Editing a minibinder against a Cellulomonas PE domain-containing protein

The target was a PE domain-containing protein from Cellulomonas, possibly a single domain of it.

Target sequence: MNGFEVAYDALAHGARGHDALAAETRSAQRALAGARLPEGALGKLPQSQEIAATFAGQYTAVETGLDGLVRAFEQIGTGLGLTIETYRDGDTAVADAFRVGER

Starting binder sequence: SDKELVEEIKREAESTLEILEKLAEKVKDKSPEGEKIVEAAIDLVRKVRDAASRHPPDEDSPDEFGALLIAAFN

The predicted pose of the binder on its target:
Amino acid sequence: MNGFEVAYDALAHGARGHDALAAETRSAQRALAGARLPEGALGKLPQSQEIAATFAGQYTAVETGLDGLVRAFEQIGTGLGLTIETYRDGDTAVADAFRVGER
Amino acid sequence: SDKELVEEIKREAESTLEILEKLAEKVKDKSPEGEKIVEAAIDLVRKVRDAASRHPPDEDSPDEFGALLIAAFN
Repeated sequence: MNGFEVAYDALAHGARGHDALAAETRSAQRALAGARLPEGALGKLPQSQEIAATFAGQYTAVETGLDGLVRAFEQIGTGLGLTIETYRDGDTAVADAFRVGER
Repeated sequence: SDKELVEEIKREAESTLEILEKLAEKVKDKSPEGEKIVEAAIDLVRKVRDAASRHPPDEDSPDEFGALLIAAFN
């Protein structure tokens, strides 16, 4: 069935695309961790505690947002995969209906 | 030394910005909320890069780097 092959290919392509975005977002998370300020990086400034706390707070908010983005892309990729499986299950149900009705 | 630490921070920030900017481009058509999150990450790292770039190489005190960061975050 050429129409089913085209729909299946489109869903599979979309699922892989969103999985790739999740992987790229994870790569960005690793890069961001590498750019984290090491302990003592700000030296002995009188305001160093205030800066460290502000930076840590903003880092946490960004990391939490990126974690959510990874999960969203993974959920979209998974949902497309489940749609593919539902399509196959429906095709199997049609095949089973023919088998039962043969008599 | 403090100069070497600030220079390393600058290099790491520049590398991170390249990755984040490419990600932002790929995300913008797929998730407007995701683009905002990635842009917030870019803004955070850009402040670090800019502070490290303005820290003079022959500065005697690391306190100037911290002051530049305070200014960038405000």

The site comprised helical stretches of the target, roughly H18 to A35 and Q47 to F73, and the connecting loop from R36 to L45. Much of it was nonpolar, with polar residues such as E24 and Q58 interspersed. The binder was a 74-residue minibinder with three helices, and each mutant was made from and compared with the current lead, the best design up to that point. All structures and binding outcomes here were computed, and none was checked by experiment.

1. In the presence of L20K, predicted binding to the target appeared diminished. Binder L20, on the first helix, had only grazed target A28, yet with lysine there the complex could not be modelled reliably. So light a contact did not explain the loss, though a charge may have disturbed nearby nonpolar packing. The starting design remained the current lead.

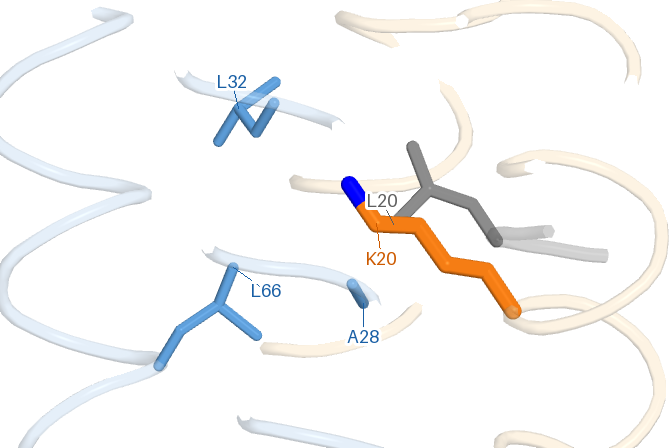
L20K is shown with the old side chain in gray, the new one in orange, and target A28, L32 and L66 in blue. The close-ups each come from a single predicted structure, whose polar contacts are dashed; the text follows the consensus of the predictions, so the two can differ.

2. A quick look at L23I suggested that it hurt modelled binding. Binder L23, on the first helix, had rested against target E24 and T25, whereas the mutant had no dependable placement. Isoleucine is as nonpolar as leucine but branches nearer the backbone, so shape or a weaker preference for helices may have been responsible. The edit was dropped.

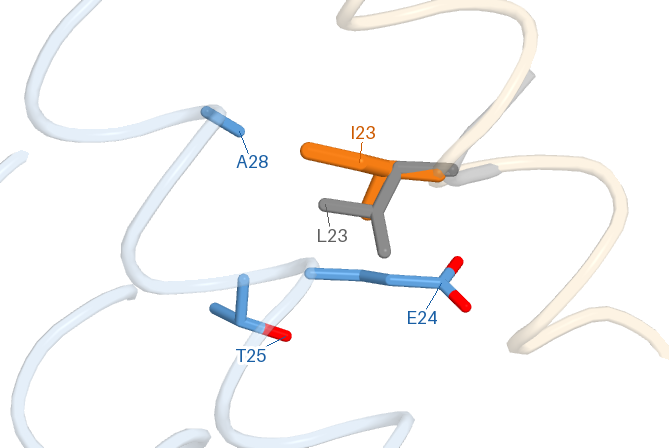
L23I is overlaid on the earlier design's pose, beside target E24, T25 and A28.

3. For F73D, predicted affinity improved. Binder F73, on the third helix, had lain against target T54, F55 and Q58. Aspartate retained only F55, which binder L69 now also reached. Trading an aromatic ring for a charge usually weakens packing, but here the smaller residue perhaps let the helix settle differently. This mutant became the current lead.

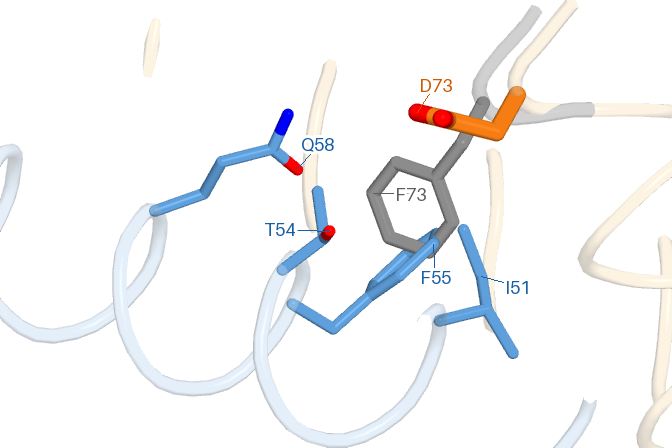
F73D is shown with target I51, T54, F55 and Q58.

4. Applied to the current lead, T16W was predicted to be strongly detrimental to binding. Binder T16, midway along the first helix, had hydrogen-bonded to the backbone of target A31 and nestled against A31, L32 and A35. No trustworthy complex emerged with tryptophan, which lacks the hydroxyl and was probably too large for such a close approach. Threonine stayed.

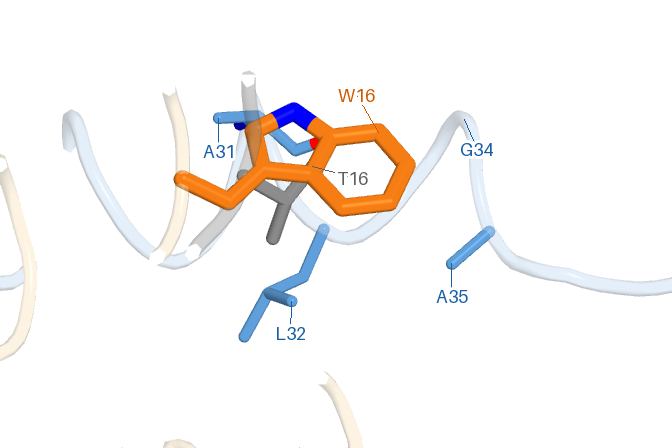
T16W is shown with target A31, L32, G34 and A35.

5. With L5E in place, computed binding appeared greatly enhanced. Binder L5, early in the first helix, had touched P38 and A41 in the target loop. Glutamate kept only P38, and binder I70 lost contact with target Q47. These contacts did not account for the gain, although glutamate may have suited a partly exposed position near a helix's amino terminus. The edit joined F73D in the current lead.

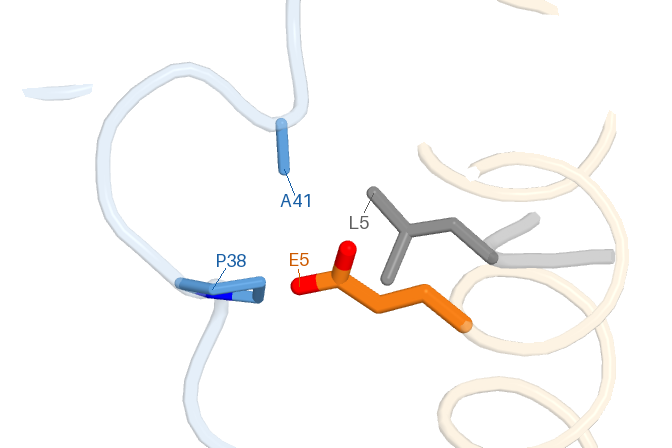
L5E is shown with target P38 and A41.

6. On a quick pass, A40E seemed neutral for predicted binding. Binder position 40, on the second helix, only brushed target V62 with either side chain, while binder T16 picked up packing against target A35. The added charge could probably point toward solvent. The edit was not kept.

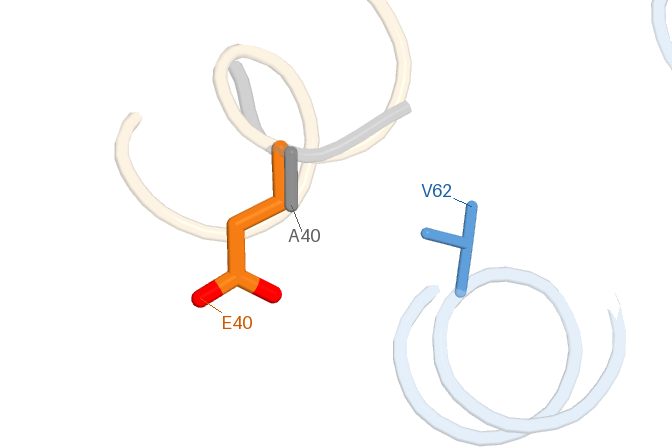
A40E is shown beside target V62.

7. For L44K, modelled affinity was severely compromised. Binder L44, on the second helix, had sat against target F55, Q58 and Y59, and the lysine mutant could not be placed with confidence. Burying a charge against this largely aromatic patch, with no acidic partner, was the likely cost. Leucine was retained.

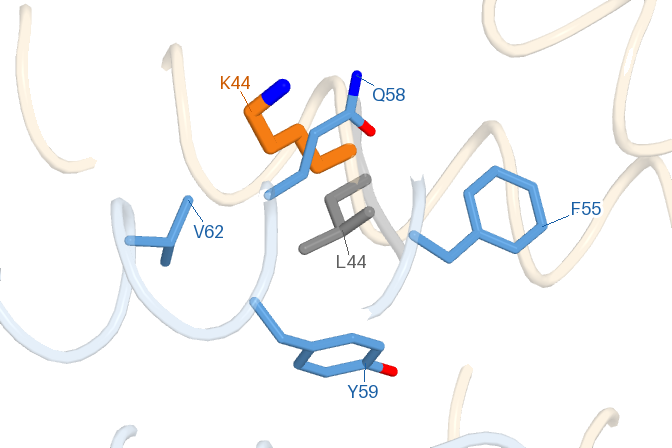
L44K is overlaid on the earlier design's pose, with target F55, Q58, Y59 and V62.

8. In this binder, I9W was predicted to benefit binding. Binder I9, on the first helix, had contacted target L37 and P38. Tryptophan spread across target A35 through P38 and formed hydrogen bonds to the backbone of A35 and R36. Elsewhere, binder V6 met target A41, binder T16 gained packing against target A35, and binder K47 hydrogen-bonded to target Q58. A broad ring bearing a hydrogen-bond donor plausibly suited the exposed backbone where the target helix gave way to loop. The current lead now carried L5E/I9W/F73D.

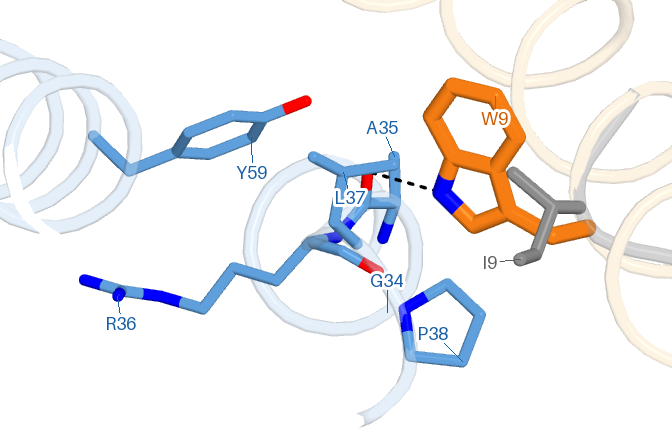
I9W is shown with target A35, R36, L37, P38 and Y59.

9. In the presence of F65L, predicted binding appeared unaffected. Binder F65, on the third helix, had leaned on target L45 and Q47, and leucine added target S48 and I51 to these. Binder L69 reached target E50, but binder L68 lost target I51. Packing seemed to have been redistributed without net benefit, and the edit was set aside.

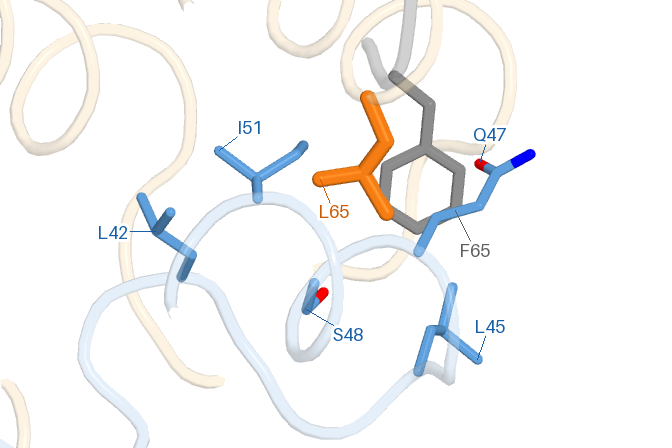
F65L is shown with target L42, L45, Q47, S48 and I51.

10. At a glance, A40R seemed to make no difference to computed binding. Like the alanine it replaced on the second helix, arginine made only marginal contact with target V62. With both charges tolerated, binder position 40 probably lay at the rim of the interface. The current lead stood.

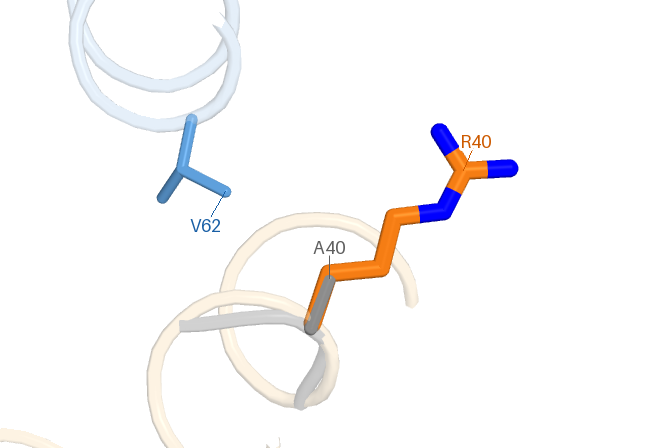
A40R is shown beside target V62.

11. For K30Y, expected affinity was essentially unaltered. Binder K30, at the end of the first helix, had touched target L21, and tyrosine extended this to target G17 and H18. The wider footprint may have been too exposed to matter, and the edit was not adopted.

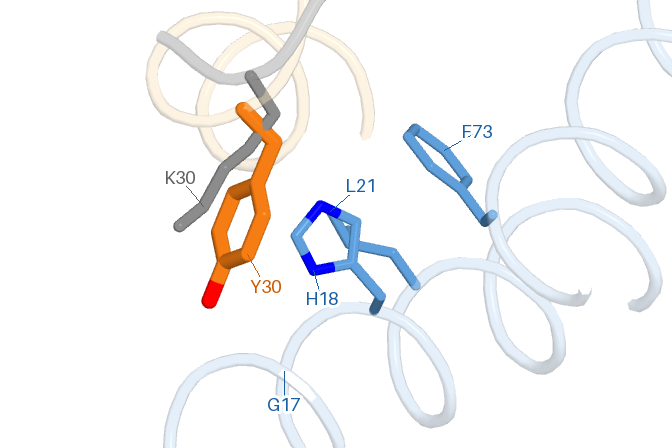
K30Y is shown with target G17, H18, L21 and F73.

12. Applied to the current lead, V27I was predicted to be neutral for binding. Binder V27, on the first helix, had met target F73, and isoleucine preserved that contact while reaching target L21. There was apparently room for a slightly larger nonpolar group but little reward for it. Valine stayed.

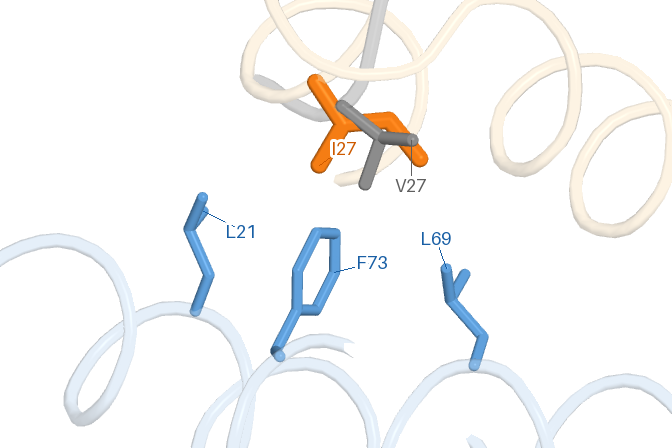
V27I is shown with target L21, L69 and F73.

13. With L23F present, modelled binding appeared about the same. Phenylalanine held the first helix's contacts with target E24 and T25 and added A28. Binder I19 shifted from target A28 to A31, binder L20 settled against target A28, and binder A41 met target L32. Since a larger ring was tolerated, the earlier trouble with isoleucine more likely came from branching than from bulk. The edit was not carried forward.

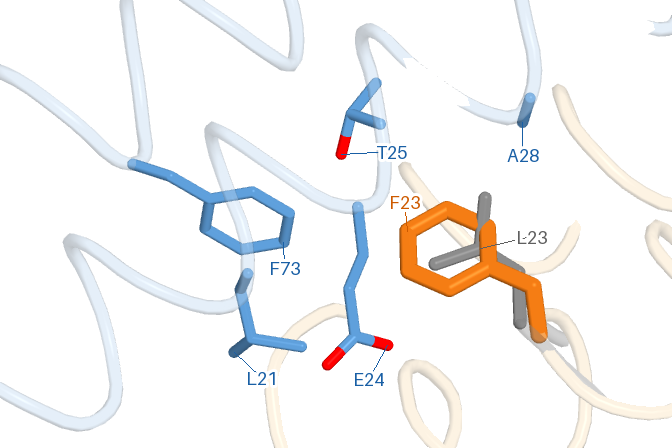
L23F is shown with target L21, E24, T25, A28 and F73.

14. A quick pass on L68K suggested harm to predicted binding. Binder L68, on the third helix, had bridged target L42 and I51, whereas lysine found no lasting contact. Binder F65 also lost target L45 and Q47, and the hydrogen bond from binder K47 to target Q58 disappeared. The leucine probably anchored this helix on a nonpolar patch and so held other residues in position. It was retained.

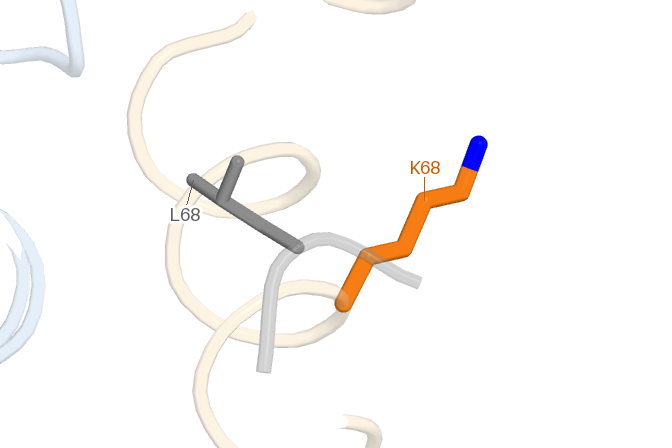
L68K is shown with the previous binder overlaid on the new pose.

15. For K26G, computed affinity was about level. Binder K26, on the first helix, had lain against target E24 and formed a salt bridge with it. Glycine merely skimmed target L21, and binder L69 lost target I51. Exposed salt bridges often contribute little because water competes for both charges, which may explain the tolerance. The current lead was unchanged.

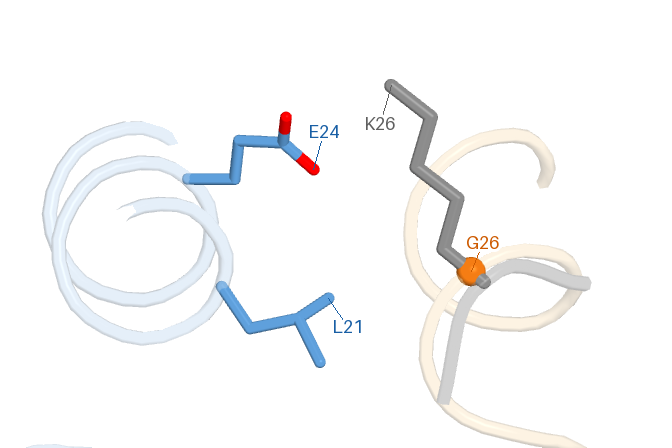
K26G is shown with target L21 and E24.

16. In this binder, I37V was predicted to be neutral for binding. At binder position 37, on the second helix, both residues fitted against target G65 and L66. Glycine leaves a shallow place on a helix surface, and the shorter valine apparently covered it adequately. Isoleucine was kept.

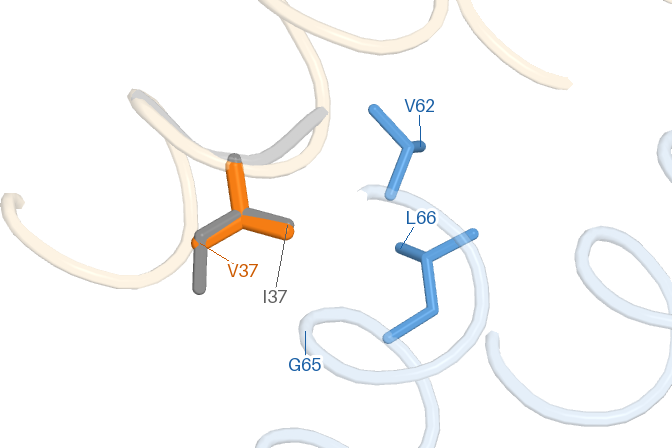
I37V is shown with target V62, G65 and L66.

17. In the presence of D60Q, predicted binding appeared unchanged. Binder D60, in the loop before the third helix, had touched target G43 and L45 and hydrogen-bonded to the backbone of target K44. Glutamine kept L45 and bonded instead to target S48 and the backbone of target L42. One polar arrangement seemed to substitute for another, and the edit was left out.

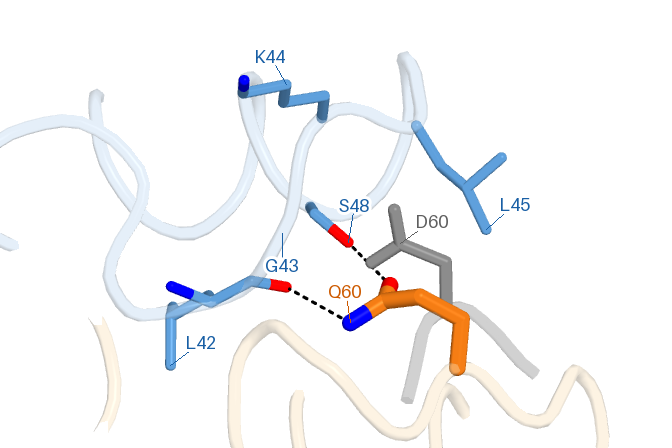
D60Q is shown with target L42, G43, K44, L45 and S48.

18. On a quick look, D60A seemed neutral for modelled binding. Alanine gave up the binder loop's contacts with target G43, K44 and L45 at this position and made no persistent ones of its own. Taken with D60Q, this suggested that the hydrogen bonds here added little overall. The edit was not kept.

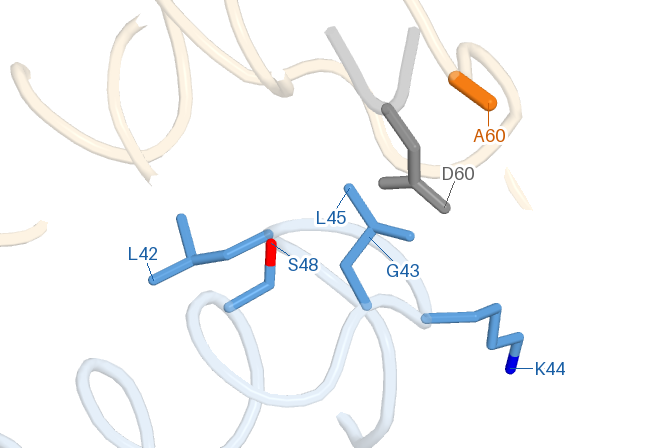
D60A is shown with target L42, G43, K44, L45 and S48.

The best design overall was mutant 8, carrying L5E/I9W/F73D. Its predicted binding was far better than that of the starting design, and its interface was modelled with confidence.

Final binder sequence: SDKEEVEEWKREAESTLEILEKLAEKVKDKSPEGEKIVEAAIDLVRKVRDAASRHPPDEDSPDEFGALLIAADN

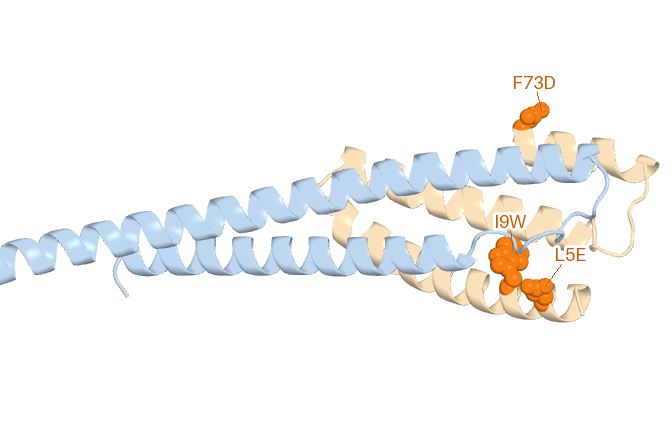
The whole final complex is shown with the target in pale blue, the binder in pale orange, and side chains that differ from the start as orange spheres.

Against this target, the predictions favored nonpolar anchors on all three binder helices. Binder L44 lay against target Q58, Y59 and V62 in the final model, and binder L68 against target L42 and I51. Lysine was disfavored at both, severely at 44, and also at binder L20 despite its slight contact. Binder position 23 accepted leucine or phenylalanine but not isoleucine. Room for bulk depended on location: tryptophan was favored at binder position 9, where it could cover the start of the target loop and bond to its backbone, while position 16 strongly preferred the small, hydrogen-bonding threonine to tryptophan.

Near the binder's ends, the predictions favored acidic residues over the original nonpolar ones, with glutamate at 5 and aspartate at 73, although the contacts left the reasons uncertain. Binder positions 26, 27, 30, 37, 40, 60 and 65 tolerated the edits tried, even when contacts were gained or lost. The favored binder therefore combined E5, W9 and D73 with an intact set of nonpolar anchors, and avoided lysine at 20, 44 and 68, branching near the backbone at 23, and a bulky ring at 16.